An isoleucine sits on a loop of the target, offering both a greasy side chain and a stretch of backbone open to hydrogen bonding. The target is a nitroreductase domain-containing protein from Roseburia sp. OF03-24, and the binder is an 89-residue helical minibinder. Every structure and binding outcome here came from prediction, and none was measured.

Target sequence: MKGFNFMNIDDAILNRFSCREFSSKQLTDSQITEILNVARYAPSPKNRQPWRFFIVRNAERKTFVKIFEKNGDIFCCADKLNEFNSENQTYKILNEADTIILVFNLYYSRTILGKDDPLFDVTNIQAIGAAIQNMLLKATSMGIGSLWVCDVFSHNQQLCSQYCPDGQLIAAIALGYPKKNGLKSFRKPLEDLIITKQE

Starting binder sequence: GYRADLDFHLKDLQVAREYLRTQATDRAEADEWRRRIDRVERRIRARLADPDATTEQFQRLNWGVEDFIVAFKRYVREVKAEKAARARR

Predicted structure:
Amino acid sequence: MKGFNFMNIDDAILNRFSCREFSSKQLTDSQITEILNVARYAPSPKNRQPWRFFIVRNAERKTFVKIFEKNGDIFCCADKLNEFNSENQTYKILNEADTIILVFNLYYSRTILGKDDPLFDVTNIQAIGAAIQNMLLKATSMGIGSLWVCDVFSHNQQLCSQYCPDGQLIAAIALGYPKKNGLKSFRKPLEDLIITKQE
Amino acid sequence: GYRADLDFHLKDLQVAREYLRTQATDRAEADEWRRRIDRVERRIRARLADPDATTEQFQRLNWGVEDFIVAFKRYVREVKAEKAARARR
């Protein structure tokens, strides 16, 4: 029997979890390509497709990790403080994941001189969020763990300079086989999320 | 829609021309950028004038124009960095 790797959409949505512990088992280039390919099918304003991806794995991981190992002992200071467990956990996750996908917005700051346009920027970022979610669901359907990492912004200038000088950093997506299954997150009841008109 | 985006780009290209006139630091480089702006503007006006243009043709042109804007924004950043470096000397 060939490995079963088809999962219906409901199962993928319900089974997707934030994977923070990755095994040493490696992903294949084909798997990474499959995950990135589904991002392309997200909707975007005027079909702009503003997302750009950089794949961090193998030899490039050494360069990537060094961005977070600055001489200022950023991670050592986080270790001392312990109150910033998210910084320590993020560094650990980025070290352990098989693959990091850096996600950039190429079409930020709408005007030709780079002036901000909040509606333009928000709608392009919304589209990138949809592209990222497609990737997370695809990874889940393939038995691959994923984490949408937003707090890489402390190194935004270095990451942009290194990987996409013309873009705006949006996220890092950690990918790898999970070391263990995730716990289900609590979800608010649907009725609490539906806005009802006041009478 | 797509026509409103292209109209916006036409106005934005005039802003770029004014930037080249007032802020450029290298005449030959500015002339090359003006020629690129002229080519982009011609493509936009041709598309807007074409009664048979398809949605895909508008989208593909807009992708090309957005990529041009990215390139010009890079040029603007380089000009600003050059001026800042000169001011520190």

In the starting model, the binder's first and third helices met that isoleucine, Ile112, and the loop around it, from Leu106 to Gly114. They also reached the target's polar Lys46, Asn47 and Arg48, while the third helix touched Asp166 on another loop. Each variant was compared with the parent sequence, meaning the best design up to that point. Changes always refer to binder residues.

## Variant 1: Asp5Trp and Asp12Tyr

Asp5Trp with Asp12Tyr was predicted to bind far more weakly than the parent sequence. Both positions lie on the first helix. Asp5 had formed salt bridges with the target's Lys46, Arg48 and Arg110, while Asp12 had rested against Thr111 and Ile112 and hydrogen-bonded to the Ile112 backbone.

The variant could not be placed reliably on the target, so its new contacts are unknown. Trading small acids for bulky aromatics probably sacrificed polar pairing and may have crowded the site, but the damage could not be divided between the changes. Neither was kept.

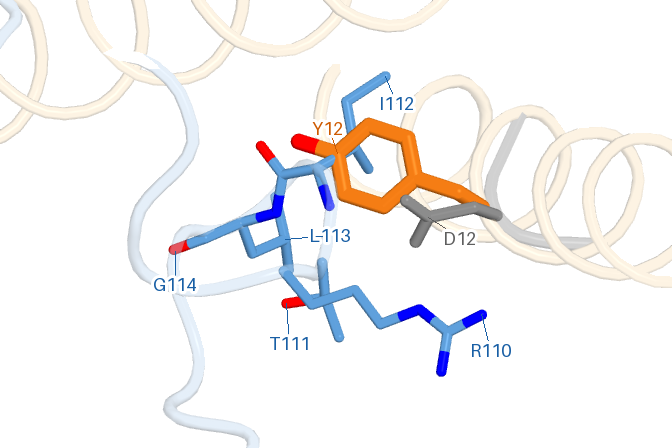
Asp12Tyr, with the variant laid onto the earlier design's pose, showing the old side chain in gray, the new one in orange and target residues Arg110 to Gly114 in blue. In every panel, a dashed line is a polar contact in that particular model; the text goes by what most predictions agree on, which may be fewer bonds.

## Variant 2: Glu66Leu

The Glu66Leu variant showed better predicted binding. On the third helix, Glu66 had formed a salt bridge with the target's Arg48 and leaned against Tyr107. Leucine gave up the charge pair and packed against both residues.

An arginine has a hydrocarbon stem as well as a charged tip, and that stem beside a tyrosine ring can make a good nonpolar surface. Covering it was probably worth more than the salt bridge, since a charged group pays a price for shedding water. This variant became the parent sequence.

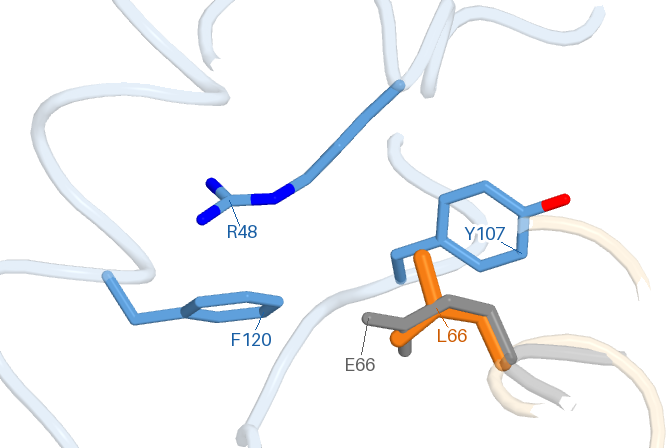
Glu66Leu beside the target's Arg48, Tyr107 and Phe120.

## Variant 3: Val70Leu and Val76Gly

Against the parent sequence, Val70Leu with Val76Gly lost heavily on predicted affinity. Val70, on the third helix, had fitted against the target's Leu106, Tyr107 and Asp166, and leucine kept only Leu106 and Tyr107. Farther along that helix, Val76 had just grazed Leu113, and glycine made no lasting contact.

The binder's Lys73 gained a hydrogen bond to the Thr111 backbone, evidently too little to compensate. The longer leucine may have fitted poorly, or the flexible glycine may have loosened the helix. Both changes were dropped.

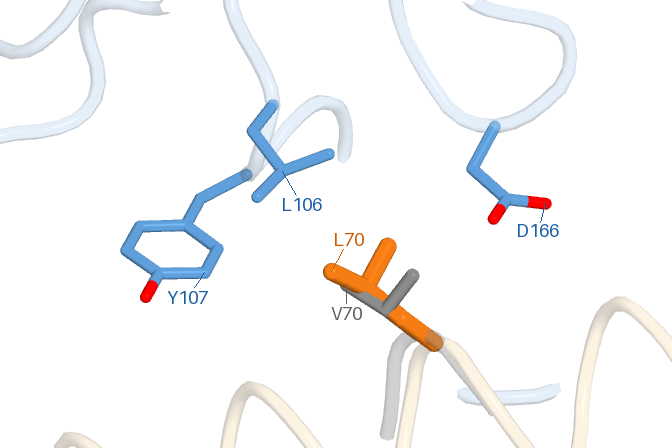
Val70Leu beside the target's Leu106, Tyr107 and Asp166.

## Variant 4: Phe8Leu

Phe8Leu and the parent sequence were roughly equivalent in predicted binding. Phe8, on the first helix, had lain against the target's Arg110 and Thr111, whereas leucine reached only Arg110.

The neighboring acids rearranged too. The binder's Asp12 took over the Arg110 salt bridge from Asp5, while losing its Thr111 contact and its hydrogen bond to the Ile112 backbone. These shifts may have offset one another, and an aromatic ring did not appear essential here. Phe8 stayed.

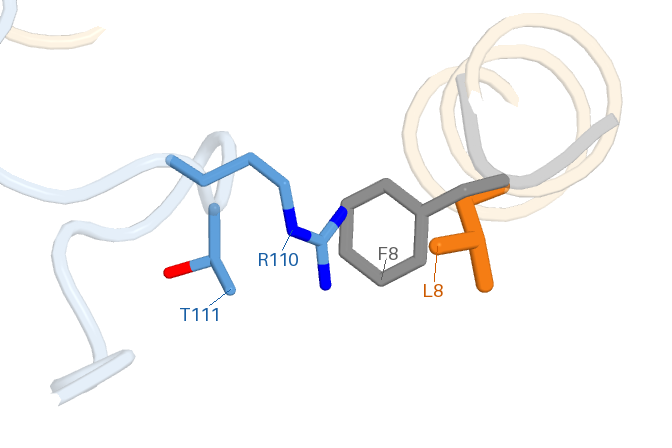
Phe8Leu beside the target's Arg110 and Thr111.

## Variant 5: Tyr19Ile and Val70Tyr

The variant with Tyr19Ile and Val70Tyr showed much poorer predicted binding. Isoleucine at 19, on the first helix, preserved the tyrosine's contact with the target's Leu113. Tyrosine at 70 touched only Leu106, giving up valine's contacts with Tyr107 and Asp166. Elsewhere, the binder's Ala16 came away from Ile112, and its Trp63 stopped packing against Arg48.

Such scattered losses suggest that a large ring at 70 pushed the surfaces apart, which would fit the earlier result with leucine. Each of those variants carried a second change, however, so this remained an inference. The parent sequence was retained.

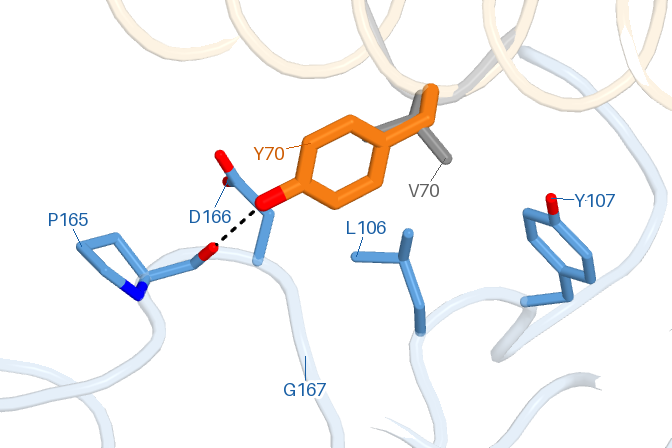
Val70Tyr among the target's Leu106, Tyr107, Pro165, Asp166 and Gly167.

## Variant 6: Tyr19Leu

Against the parent sequence, Tyr19Leu about tied on predicted affinity. Leucine met the target's Leu113 as tyrosine had, and the binder's Lys73 picked up a hydrogen bond to the Thr111 backbone.

Leu113 offers only hydrocarbon from its side chain, so a nonpolar partner was probably enough, with no need for a ring or hydroxyl. That tolerance pointed further toward position 70 as the trouble in the previous variant, although isoleucine at 19 had not been tested alone. Tyr19 was kept.

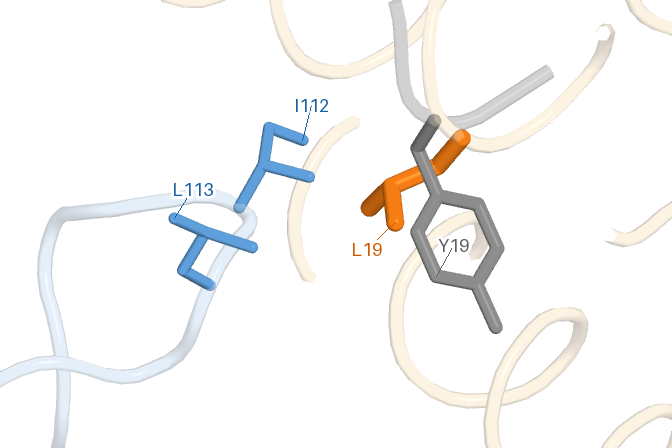
Tyr19Leu beside the target's Ile112 and Leu113.

## Variant 7: Gln59Glu and Asn62Leu

Gln59Glu with Asn62Leu was predicted to bind more strongly than the parent sequence. Both sit on the third helix. Glutamate kept the glutamine's hydrogen bond and packing with the target's Asn47. Asn62 had only brushed Arg48, and leucine had no consistent contact. The gains appeared elsewhere: the binder's His9 and Ile69 settled against Arg110, and its Lys73 against Gly114.

The contacts at the changed positions did not explain the improvement. A negative charge may suit the neighborhood of Lys46 and Arg48, and leucine favors a helix more than asparagine does, but neither effect was isolated. Both changes entered the parent sequence.

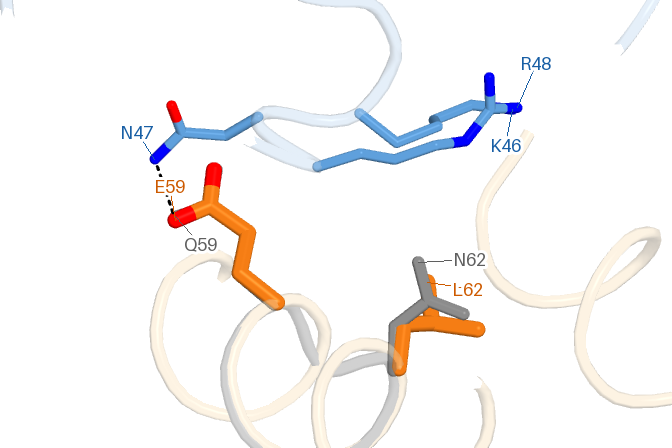
Gln59Glu and Asn62Leu near the target's Lys46, Asn47 and Arg48.

## Variant 8: Arg74Asn

The Arg74Asn variant showed poorer predicted binding. Arg74 had reached from the third helix to form a salt bridge with the target's Asp166. The shorter asparagine scarcely touched that residue, and the binder's Lys73 lost its contact with Gly114.

Asparagine may have hurt by giving up contact with nothing in return, or through its weak preference for helices. Because length, charge and helix preference changed together, the result did not show that the salt bridge itself was required. Arg74 stayed.

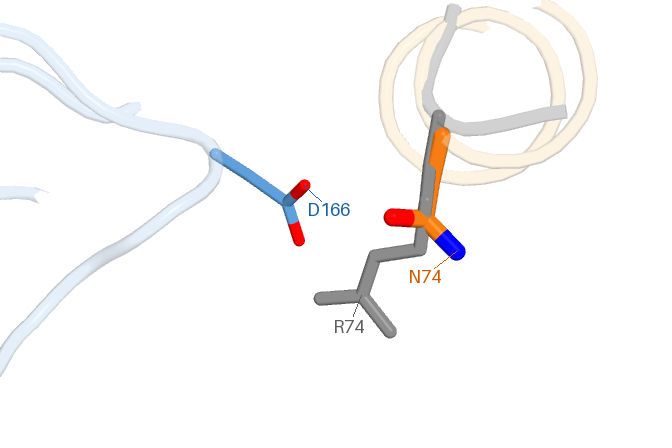
Arg74Asn beside the target's Asp166.

## Variant 9: Ala16Gly and Lys73Arg

Against the parent sequence, Ala16Gly with Lys73Arg won on predicted affinity. On the third helix, Lys73 had hydrogen-bonded to the backbone of the target's Tyr108 and Ser109 and touched Leu113 and Gly114. Arginine bonded to the backbone of Ser109 and Thr111 and lay against Tyr108, Ile112, Leu113 and Gly114. On the first helix, glycine retained only a trace of Ala16's contact with Ile112.

The binder's Leu66 also reached Phe120, while Asp5 and Ile69 lost Arg110 and Phe68 lost Ile112. Arginine's broad, flat tip can donate hydrogen bonds in several directions, which plausibly suits a loop with exposed carbonyls. Glycine might also have made room, so the credit belonged to the pair, and both were carried forward.

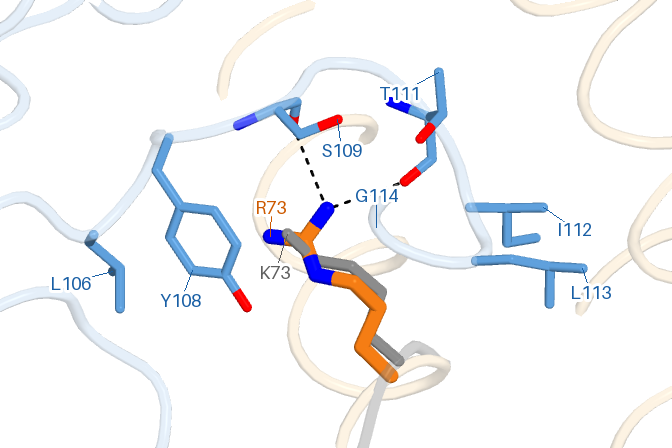
Lys73Arg among the target's Leu106, Tyr108, Ser109 and Thr111 to Gly114.

## Variant 10: Arg73Tyr

Arg73Tyr was far weaker than the parent sequence in predicted binding. Tyrosine rested on the target's Arg110, Thr111 and Ile112, but lost arginine's backbone hydrogen bonds and its packing with Tyr108, Leu113 and Gly114. The first helix suffered too, as the binder's Phe8 and His9 left Arg110 and Tyr19 left Leu113.

A rigid ring apparently could not replace a long, flexible hydrogen-bond donor, which both lysine and arginine had supplied. Arg73 was retained.

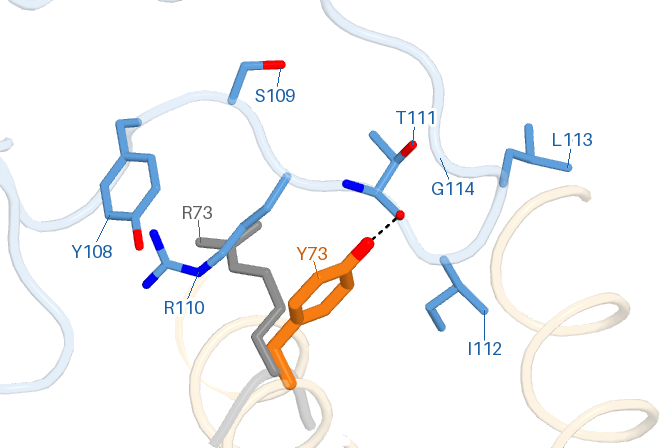
Arg73Tyr against the target loop from Tyr108 to Gly114.

## Variant 11: Val15Thr

The Val15Thr variant showed essentially unchanged predicted binding. Threonine, on the first helix, touched the target's Ile112 and Leu113 just as valine had. The two side chains have nearly the same branched shape, with a hydroxyl replacing a methyl, so shape may have mattered more here than strict hydrophobicity. Val15 stayed.

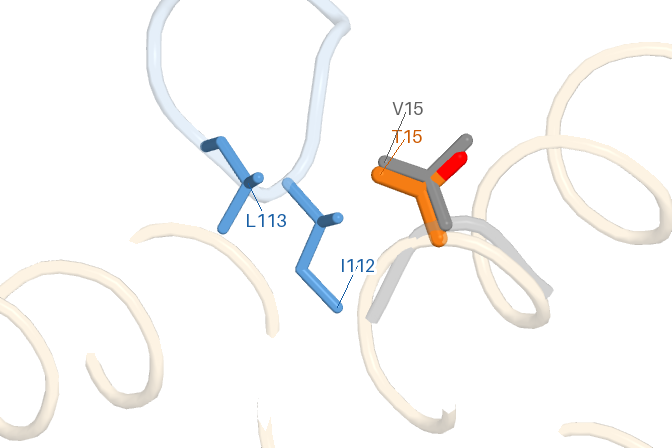
Val15Thr beside the target's Ile112 and Leu113.

## Variant 12: Ile69Leu and Arg74Lys

Against the parent sequence, Ile69Leu with Arg74Lys came out about level on predicted affinity. Leucine at 69, on the third helix, kept the contact with the target's Ile112 and added Arg110. Lysine at 74 lost the salt bridge and made only glancing contact with Asp166.

A small gain may have canceled a small loss, or neither change may have mattered much. Either way, the salt bridge could be lost in this setting without an evident net cost. Neither change was adopted.

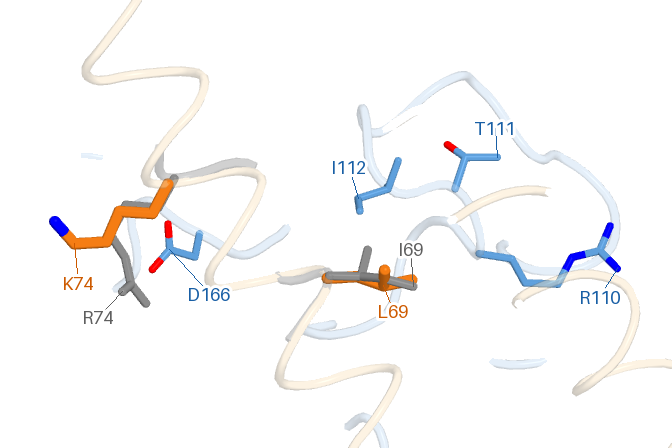
Ile69Leu and Arg74Lys with the target's Arg110, Thr111, Ile112 and Asp166.

## Variant 13: Asp12Leu

Asp12Leu was predicted to be far weaker than the parent sequence. Asp12 had packed against the target's Thr111 and Ile112 and accepted a hydrogen bond from the Ile112 backbone. With leucine, no trustworthy model of the complex emerged.

This single change reproduced the collapse of the first variant. Although Ile112 has a greasy side chain, its backbone amide probably needs a polar partner or water nearby, and leucine could cover it without satisfying it. The exact bond may be negotiable, since the Phe8Leu variant lost it at little cost, but there the aspartate remained and paired with Arg110. Asp12 was kept.

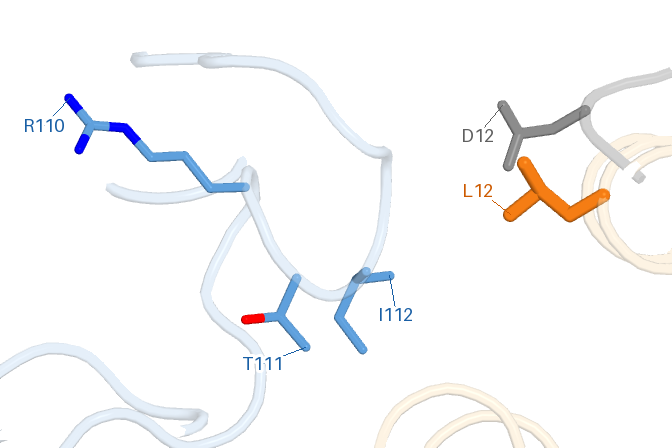
Asp12Leu beside the target's Arg110, Thr111 and Ile112.

## Variant 14: His9Ala and Leu66Phe

The variant with His9Ala and Leu66Phe showed poorer predicted binding. Alanine, on the first helix, lost the histidine's contact with the target's Arg110. Phenylalanine at 66 met the same Arg48, Tyr107 and Phe120 as leucine, and the backbone of the binder's Gly1 gained a hydrogen bond to Lys46.

Uncovering Arg110 may have caused the decline, but the larger ring at 66 could also have fitted less comfortably despite keeping its partners. Both changes were discarded.

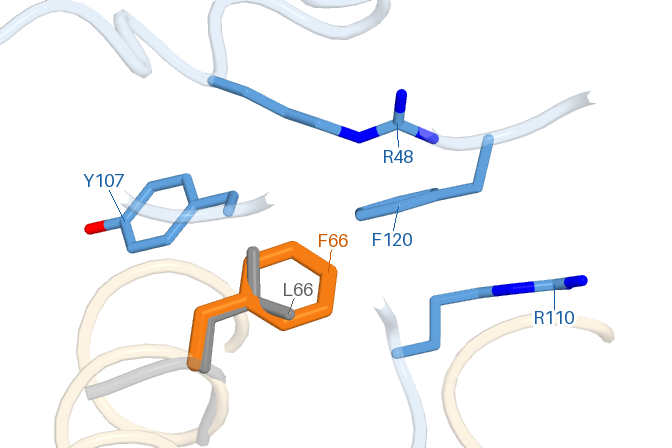
Leu66Phe among the target's Arg48, Tyr107, Arg110 and Phe120.

## Variant 15: Phe8Met and Glu59Arg

Against the parent sequence, Phe8Met with Glu59Arg lost on predicted affinity. Methionine preserved the contact with the target's Arg110. Arginine at 59 still touched Asn47 but no longer hydrogen-bonded to it, as glutamine and glutamate both had.

It also brought a positive charge near the target's Lys46 and Arg48. Since position 8 had tolerated leucine, the charge reversal was the likelier cause, though it was not tested alone. The parent sequence stood.

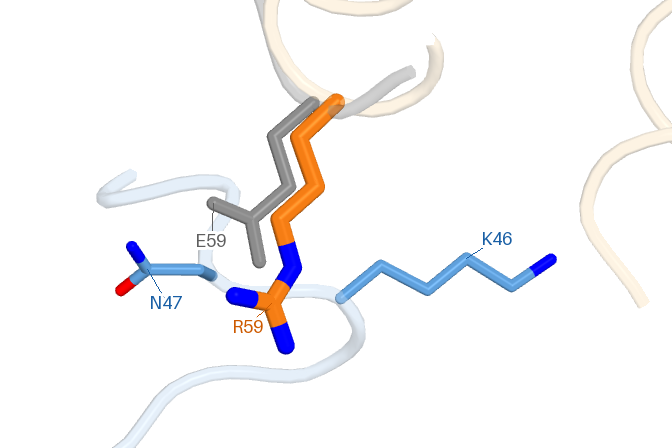
Glu59Arg beside the target's Lys46 and Asn47.

## Variant 16: Arg74Ile

Arg74Ile was about equivalent to the parent sequence in predicted binding. Isoleucine replaced the salt bridge with packing against the target's Pro165 and Asp166. Meanwhile, the binder's Arg73 formed its own salt bridge with Asp166, and its Asp67 paired with the target's Arg52.

Position 74 therefore did not seem to need a charge. New packing and help from neighbors may have supplied what asparagine had lacked, although asparagine was tested in an earlier parent that still had Lys73. Arg74 was retained.

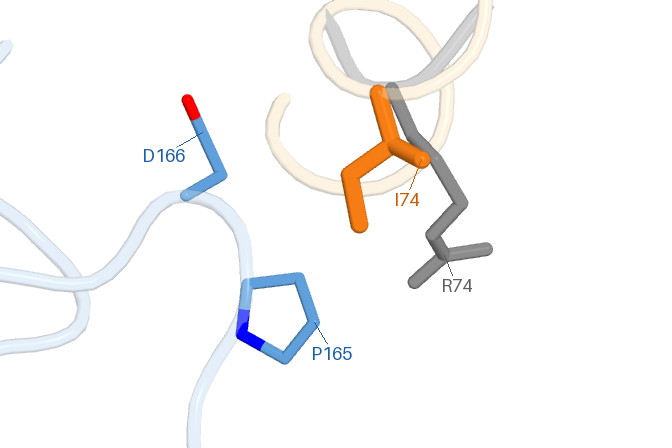
Arg74Ile beside the target's Pro165 and Asp166.

## What the target wants from a binder

The best design was variant 9, carrying Ala16Gly, Gln59Glu, Asn62Leu, Glu66Leu and Lys73Arg. It was predicted to bind far better than the starting design, with a confidently modelled interface.

Final binder sequence: GYRADLDFHLKDLQVGREYLRTQATDRAEADEWRRRIDRVERRIRARLADPDATTEQFERLLWGVLDFIVAFRRYVREVKAEKAARARR

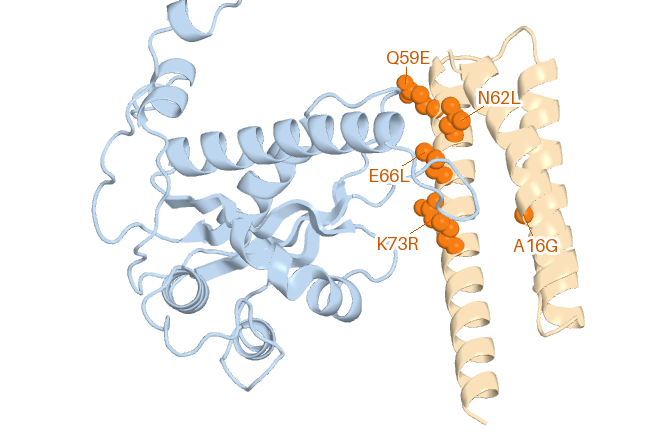
The whole final complex, with the target in pale blue, the binder in pale orange and side chains that differ from the start as orange spheres.

The predictions favor a binder that satisfies the backbone of the target loop around Ile112 while covering its nonpolar side chains. The clearest preferences were a small acid at binder position 12, by the Ile112 backbone, and a long hydrogen-bond donor at 73, where the best design had arginine bonding to Ser109 and Thr111. Around them, Val15, Tyr19, Ile69 and Phe72 covered the target's Ile112 and Leu113, and Phe8 and His9 rested on Arg110. Positions 8, 15, 19 and 69 appeared tolerant of conservative replacements.

Along the third helix, the models favor leucine over glutamate at 66, against the target's Arg48, Tyr107 and Phe120. Less certainly, they favor a compact valine at 70 and a hydrogen-bond acceptor such as glutamate at 59, facing Asn47. Position 74, by Asp166, accommodated arginine, lysine or isoleucine. The binder's Asp5, Trp63, Asp67 and Arg77 added polar contacts with Lys46, Asn47, Tyr107 and Asp166, respectively, but their individual worth was not established.

The predictions argue most firmly against leucine at 12 and tyrosine at 73, and also against asparagine at 74. From paired changes alone, they counsel caution with aromatics at 5 and 12, larger side chains at 70, glycine at 76, a positive charge at 59, and alanine at 9 combined with phenylalanine at 66.